# Nanobody edits against a carboxypeptidase regulatory-like domain

The target is a carboxypeptidase regulatory-like domain-containing protein from Bacteroidota.

Target sequence: MKRKLNISLVMLISIIGLSCSKSEVNTPQESLGSVKGKVLTSDGRPVAGAKIVISSVIWYNENNVVTTSADGTYQRKLAGPDNDAWYAYASIEKEYNGKKYRMDLHPESTEDFLPTKEITRNFTWKLTGEQVGRSTGIYGGLVTVGSEPGEFYDFTNVILTLTPQGPLIDGSKGSKLVIAVPASQRLEVPIGRYSVSAVYAVPGKNQKPMRVRLSNTGSYNTNAIVDFTPSTDYCKNCMTIDIKE

Starting nanobody, numbered sequentially along the chain: QVQLVESGGGSVQAGGSLRLSCAASGYTSSLGVMGWFRQAPGKEREGVAALYLKDGSTYYADSVKGRFTVSLDNAKNTVYLQMNSLKPEDTALYYCAAKRKREGGYYPHNPYNYWGQGTQVTVSA

The two are predicted to dock like this:
């Protein structure tokens, strides 16, 4: 075997224990290690049924999959080829108000790890915030505000009110949201069922109530009860709210 | 983006050697892993050897350990596969492939993003 030896003290042992270190070693006696952890909501409740994937950094389709138990915990002994680096990610699929939603879970750590040790990887079911790293994703749902073709509003004068209709997707109570629509006309909202209303608030003028609807649906009303759309060709966990005078 | 160009394939008798090359060009600083895959007729594509660019570690399929060596020439952005003691069962179309680095927290899926066209290796009995 190849052995890069530090000749010093270790050489006594390593010459006899010439059994170690690198690279071309055949099947070692040691099994791959294990990964354990837990998944909690942001307010600390256990998340059962979350899917944890421990994936090879190196090899394609080398994954160890496990789901969390009722107490939100998981443990998985790793299996696969002789592989020195792995990482973990997680998601949850939830039936909520008659629809099935899939969400990525927030990792406590994104670091690669060696398979020869017991490693802890915890996750949080966050309902808002940018996904970790140089993320282009969000944990919550995307709300887009629009209007009828040919009707032009300064959307930055629109204030939405979103009132939760029952618990949010993670079971939490949620809060009434009063949000000024940004110039982008897009905002992040925790996934839930909401009653939505809007006002047009030009600075220096009295506010005017507006009517709303889920885009491409029936009539405009002073309030609309809406759900996020889990998946379309165009978006995941999203809704578009049209406003009208 | 990144382009990968393989060379060095050919025909050889059992017991012989070949060295495959994979020249990478474009935004190569974005790469985290470079590796070699192969596909024999009627079989699924399988991993052969890979090099983790962060620390230079190398990885091999059990079927090639001790016979194949993967290495990197940083100055040329070229990865090599030295194949010794070739066997007829090593006959396949060999692909160079590369993964992007995982950026901090992007973790749901990290596929091999870039693939070469493949180079044929044929080993006669």
């Amino acid at each position: 075997m190849k052995r890069k030896l530090n000749i010093s003290l270790v050489m006594l042992i390593s010459i006899i224990g010439l059994s170690c270190s690198k690279s071309e070693v055949n099947t070692p006696q040691e099994s791959l290690g294990s990964v354990k952890g837990k998944v909690l909501t942001s307010d600390g409740r256990p998340v059962a049924g979350a899917k944890i994937v421990i994936s090879s950094v190196i090899w394609y389709n080398e994954n160890n999959v496990v789901t969390t138990s009722a107490d939100g915990t998981y443990q998985r002994k790793l299996a696969g080829p002789d592989n020195d680096a792995w990482y973990a990610y997680a998601s949850i699929e939830k039936e909520y108000n008659g629809k099935k939603y899939r969400m990525d879970l927030h990792p406590e750590s994104t670091e690669d790890f060696l398979p020869t040790k017991e490693i802890t990887r915890n996750f949080t079911w966050k309902l808002t915030g940018e996904q970790v790293g140089r993320s282009t994703g969000i944990y919550g749902g995307l709300v887009t505000v629009g209007s009828e073709p040919g009707e032009f509003y300064d959307f930055t004068n629109v204030i939405l009110t979103l009132t939760p209709q029952g618990p949010l997707i993670d079971g939490s109570k949620g809060s009434k949201l009063v949000i000024a629509v940004p110039a982008s006309q897009r905002l992040e909202v925790p996934i839930g069922r909401y009653s939505v209303s809007a006002v047009y608030a030009v600075p220096g003028k009295n506010q005017k109530p507006m009517r709303v609807r889920l885009s491409n649906t029936g009539s405009y009303n002073t309030n609309a009860i809406v759900d996020f759309t889990p998946s379309t060709d165009y978006c995941k966990n999203c809704m578009t709210i049209d406003i009208k005078e | 983006q990144v382009q990968l160009v393989e060379s060095g394939g050919g025909s050889v008798q059992a017991g012989g050697s070949l060295r495959l090359s994979c020249a990478a060009s474009g935004y190569t600083s974005s790469l985290g892993v470079m590796g070699w895959f192969r596909q024999a007729p009627g079989k699924e594509r399988e991993g052969v050897a890979a090099l983790y660019l962060k620390d230079g570690s190398t990885y091999y399929a059990d079927s090639v350990k001790g016979r194949f060596t993967v290495s990197l020439d940083n100055a040329k952005n070229t990865v090599y596969l030295q194949m010794n003691s070739l066997k007829p069962e090593d006959t396949a179309l060999y692909y160079c492939a590369a993964k992007r680095k995982r950026e901090g927290g992007y973790y749901p899926h990290n596929p091999y993003n870039y693939w070469g066209q493949g180079t044929q290796v044929t080993v006669s009995a």

All structures and binding effects here come from computation, not experiment.

## Mutant 1

Q: Binder G105, in CDR3, only grazes target T110. What does G105Q do?

A: The mutant is about level by the score, so the starting design remains the parent sequence. Glutamine brushes target T110, V132 and G133, apparently finding room but little to grip.

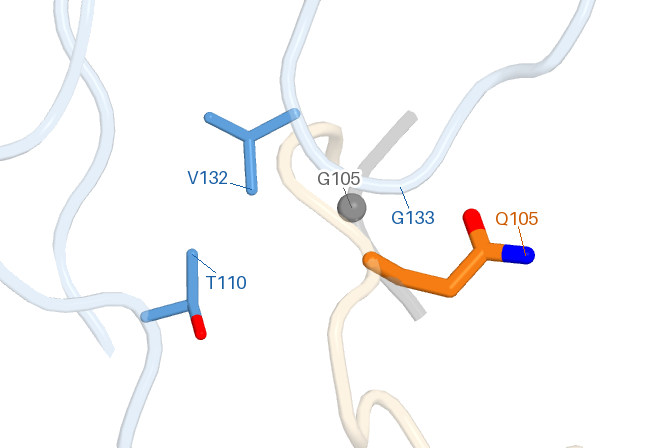
G105Q near target T110, V132 and G133, with the old side chain gray, the new one orange and target residues blue. The close-ups each come from a single predicted structure, whose polar contacts are dashed; the description keeps to bonds found in a majority of the models.

## Mutant 2

Q: In CDR3, binder R102 rests on target Y87, hydrogen-bonds to the T110 backbone and forms a salt bridge with D112. Binder Y107 skims target Y87. How does R102W with Y107V fare?

A: It is far inferior by the score and is dropped. No reliable pose emerges. Tryptophan cannot form the salt bridge, a plausible cost, but either edit could be responsible.

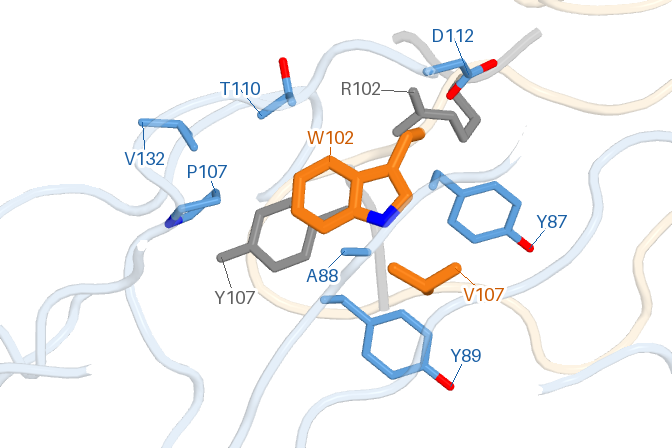
R102W and Y107V, with target Y87, Y89, T110 and D112.

## Mutant 3

Q: Binder Y106, in CDR3, makes only glancing contact with target V132. What follows from Y106V?

A: The mutant is more likely to bind, by the model, and becomes the parent sequence. Valine packs against target D104, Q131 and Y139, while binder V33 loosens its contact with target I58. A compact side chain may settle here more easily than the ring did.

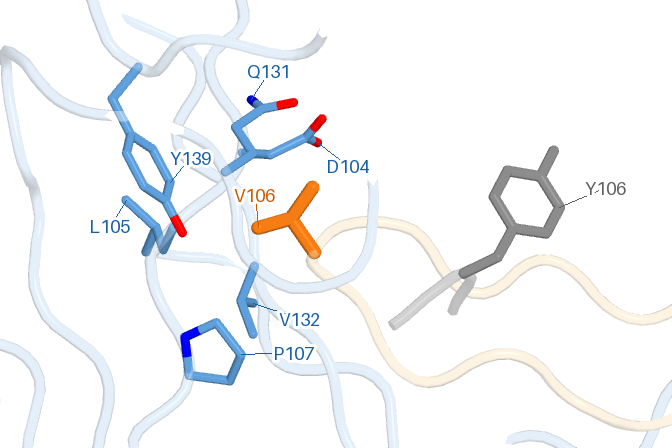
Y106V, with the designs superimposed, near target D104, Q131, V132 and Y139.

## Mutant 4

Q: Binder R102 still meets target Y87, the T110 backbone and D112. What is the effect of R102K, which keeps the positive charge?

A: By the score it is far inferior, with no dependable pose, and the parent sequence stands. Lysine is shorter and has fewer hydrogen-bond donors, so it may fit these partners poorly in this particular background.

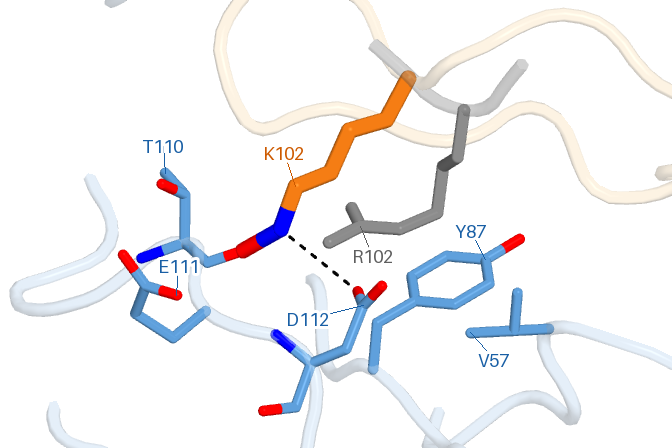
R102K beside target Y87, T110 and D112.

## Mutant 5

Q: Binder Y112, in CDR3, hydrogen-bonds to the backbone of target I58. How does Y112L compare?

A: The model rates it much less likely to bind and cannot place it with confidence, so it is discarded. Leucine has neither ring nor hydroxyl, and losing that hydrogen bond is a plausible cause.

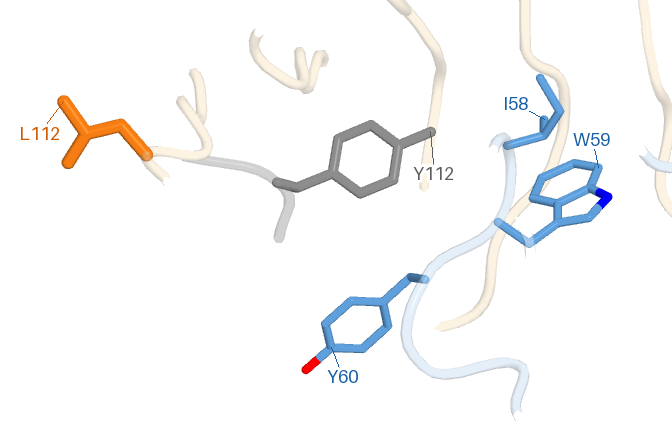
Y112L, with the designs superimposed, near target I58, W59 and Y60.

## Mutant 6

Q: Binder V33, in CDR1, now lightly touches target V57 and I58. What happens with V33A?

A: This mutant is far inferior by the score, lacks a trustworthy pose and is set aside. Such faint contacts do not explain the drop; valine may help support the neighboring loops.

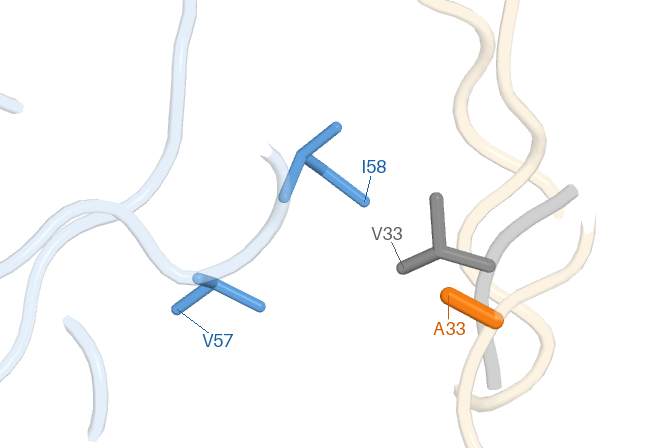
V33A next to target V57 and I58.

## Mutant 7

Q: In CDR3, binder P108 lies against target Y89 and makes a backbone hydrogen bond to Y87, while binder Y112 bonds to the target I58 backbone. What do P108A and Y112G do together?

A: They leave the binder much less likely to bind, by the model, and neither is kept. The pose is uncertain. Both edits remove side-chain bulk and could make the loop floppier, but their effects cannot be separated.

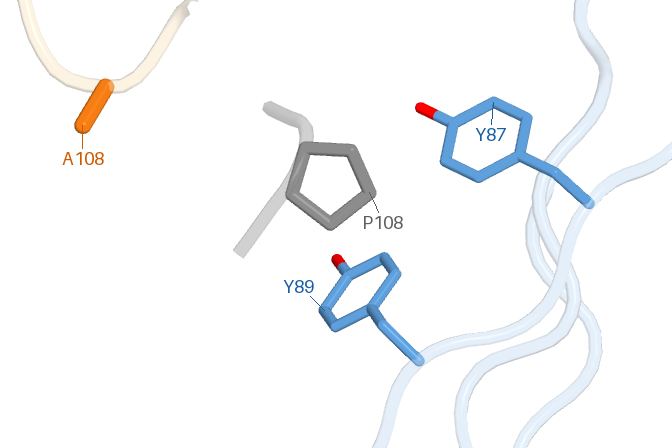
P108A, with the designs superimposed, near target Y87 and Y89.

## Mutant 8

Q: Binder Y59, in CDR2, packs against target I58, W59, N83 and D84. Binder R102 engages target Y87, T110 and D112. How does Y59F with R102K fare?

A: The pair is superior by the score, and both edits enter the parent sequence. The pose shifts. F59 meets target I58, D84, A85 and L114, a largely nonpolar patch that suits a ring without a hydroxyl, and K102 keeps arginine's contacts.

New hydrogen bonds join the binder Y60 backbone to target N83, and the binder G104 backbone to that of target V132. Binder V106 trades target D104 and Q131 for Y87, and binder P108 leaves target Y89. Since R102K alone scored poorly, Y59F seems to change how lysine is accommodated, though Y59F is untested by itself.

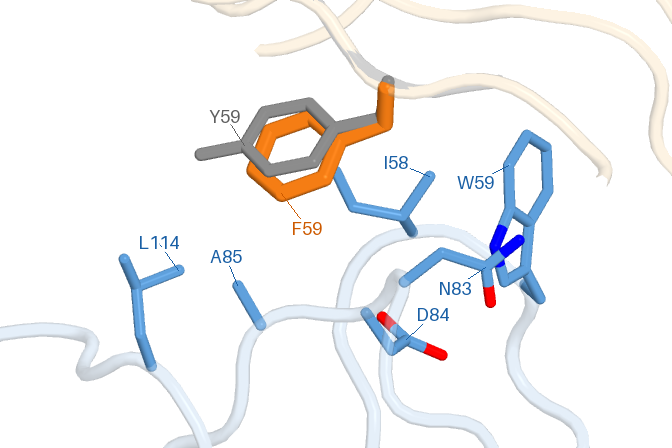
Y59F, with the designs superimposed, among target I58, W59, N83, D84, A85 and L114.

## Mutant 9

Q: Binder Y107 now packs against target V57, Y87 and D112, hydrogen-bonding to Y87 through its backbone and also to D112. What comes of Y107S?

A: The mutant is far less likely to bind, by the model, and is rejected without a credible pose. Serine keeps a hydroxyl but is probably too short to reach D112 or fill the ring's space.

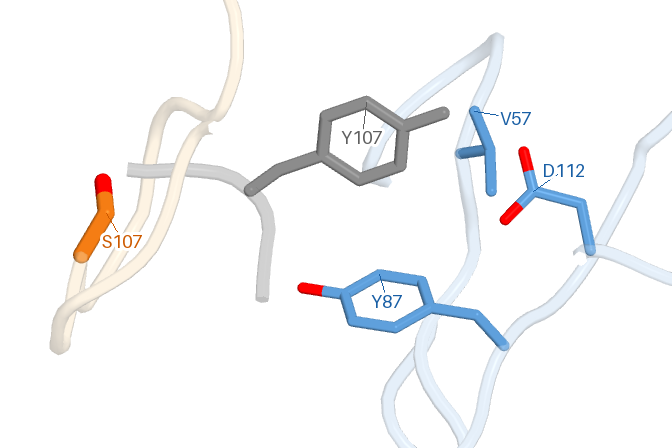
Y107S, with the designs superimposed, near target V57, Y87 and D112.

## Mutant 10

Q: Binder E103, in CDR3, brushes target G133 and R134, and binder Y107 sits among target V57, Y87 and D112. What about E103S with Y107F?

A: The score marks it as far inferior, and the parent sequence is unchanged. No firm pose is found. Phenylalanine lacks a hydroxyl to offer target D112, while serine removes a negative charge near target R134; either loss could matter.

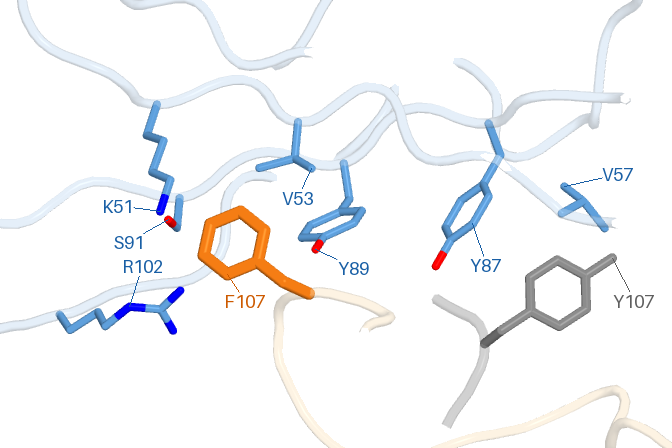
Y107F, with the designs superimposed, near target V57, Y87 and Y89.

## Mutant 11

Q: Binder G104, in CDR3, shares a backbone-to-backbone hydrogen bond with target V132. What does G104A change?

A: Binding becomes much less likely, by the model, so glycine stays. The mutant has no reliable placement. Even a methyl group may crowd this close approach or disfavor a backbone shape that glycine allows.

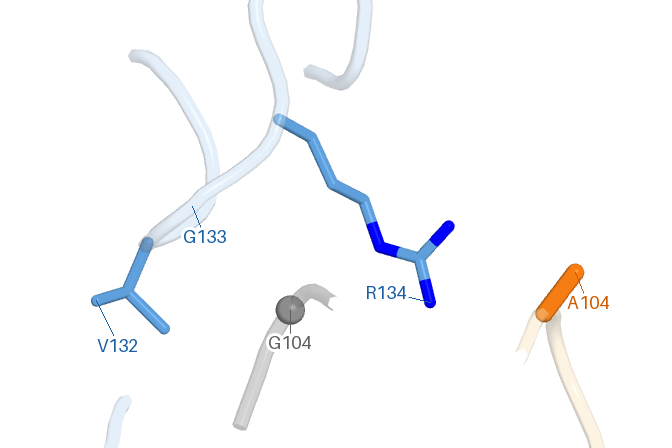
G104A, with the designs superimposed, beside target V132, G133 and R134.

## Mutant 12

Q: Binder V106 rests against target Y87 and Y89. How does V106Y, restoring the starting residue, compare?

A: It is far inferior by the score, yields no convincing pose and is not kept. The starting design accommodated tyrosine, but the shifted interface may leave too little room. Both comparisons at this position favor valine.

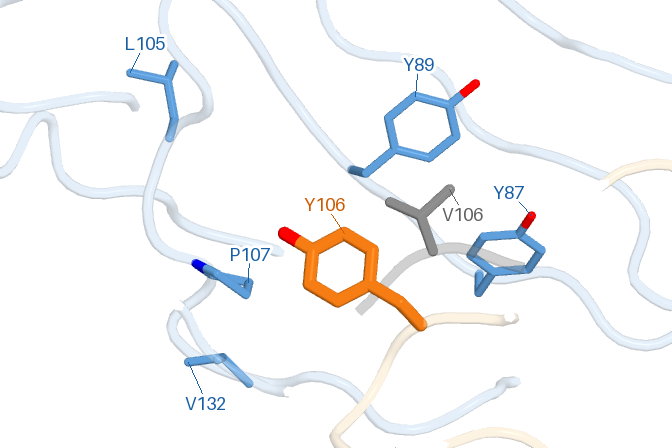
V106Y near target Y87, Y89 and V132.

## Mutant 13

Q: Binder G104 pairs with the target V132 backbone, and binder Y112 bonds to the target I58 backbone and leans on target Y60. What results from G104D with Y112R?

A: The model finds this mutant far less likely to bind, with no settled pose, and it is dropped. Each edit puts a charge at a position where a milder replacement already scored poorly, so either could suffice.

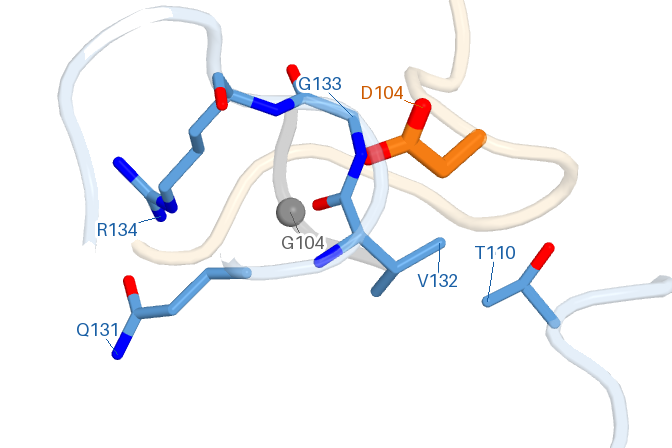
G104D, with the designs superimposed, near target V132, G133 and R134.

## Mutant 14

Q: Binder K102 contacts target Y87, T110 and D112, while binder Y112 contacts target I58 and Y60. How does K102R with Y112F fare?

A: By the score the pair is far inferior, and neither edit is retained. The pose is unreliable. Phenylalanine cannot make tyrosine's hydroxyl bond, but arginine, though tolerated earlier, may also fit the shifted interface poorly.

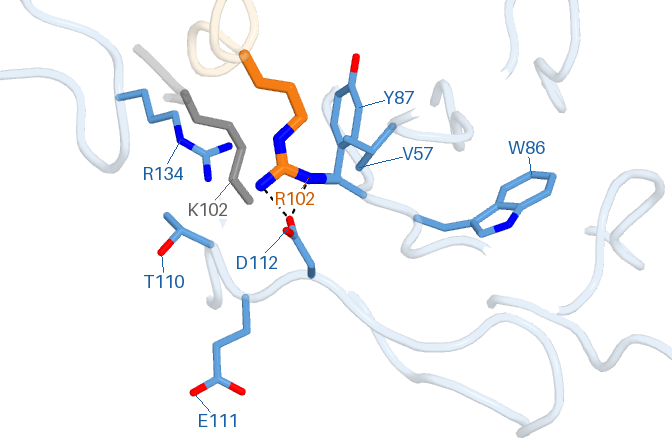
K102R near target Y87, T110, D112 and R134.

## Mutant 15

Q: Binder N113, in CDR3, has no persistent contact with the target. What does N113D do?

A: This mutant is superior by the score and becomes the parent sequence. Aspartate makes no lasting target contact either. Elsewhere, binder F59 gains target W59 and binder N110 gains target N61, while binder F37 and P111 leave target Y60 and binder V106 leaves target Y87. These contacts do not clearly explain the gain; the charge may influence the loop's shape.

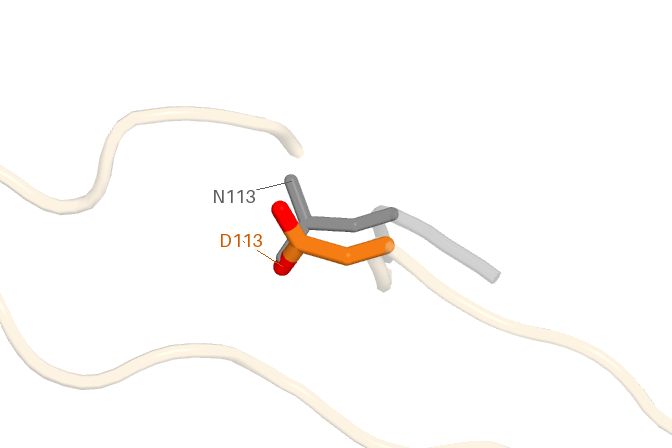
N113D, with no target residue close enough to be drawn.

## Mutant 16

Q: Binder Y52, in CDR2, packs against target I58, A85 and D112 and hydrogen-bonds to D112. What is the effect of Y52R?

A: The mutant is much less likely to bind, by the model, and tyrosine stays. Arginine forms a salt bridge with target D112 but loses the ring's packing. Binder F59 also loses target L114, and binder K102 loses target Y87. Binder K99 swaps packing on target V57 for a bond to its backbone, and binder P111 regains target Y60. The new polar contacts apparently cannot repay the lost packing.

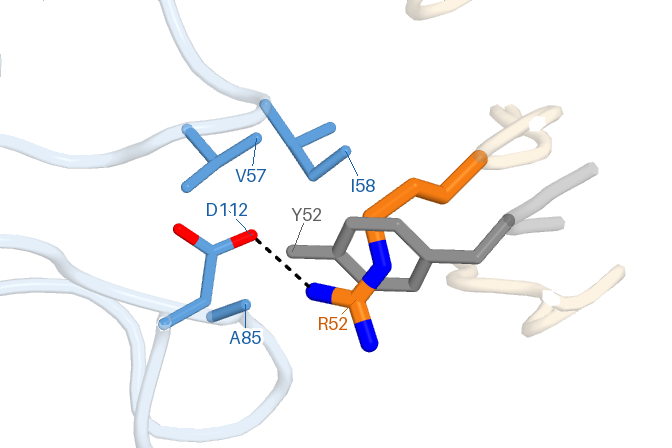
Y52R among target V57, I58, A85 and D112.

## What this target wants from a binder

The best design is mutant 15, carrying Y59F, R102K, Y106V and N113D. It is far superior to the start by the score, and its interface is predicted with confidence.

Final sequence: QVQLVESGGGSVQAGGSLRLSCAASGYTSSLGVMGWFRQAPGKEREGVAALYLKDGSTFYADSVKGRFTVSLDNAKNTVYLQMNSLKPEDTALYYCAAKRKKEGGVYPHNPYDYWGQGTQVTVSA

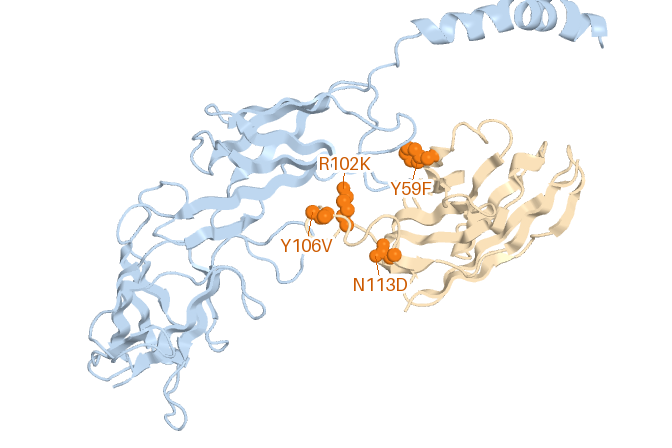
The whole final complex, with the target pale blue, the binder pale orange and side chains that differ from the start as orange spheres.

The predictions favor aromatic rings around target V57, I58 and W59: binder Y52, F59, Y107 and Y112. The three tyrosines also make hydrogen bonds, Y52 and Y107 to target D112, and Y112 to the target I58 backbone. Binder position 102 suits a positive side chain that reaches target D112 and the T110 backbone, with lysine favored only in combination with F59.

They also favor glycine at binder 104 against target V132, a compact valine at binder 106 against target Y89, and, for less evident reasons, binder V33 and D113. They argue against shrinking the interface tyrosines, adding bulk at binder 104 or 106, and trading the ring at binder 52 for a salt bridge.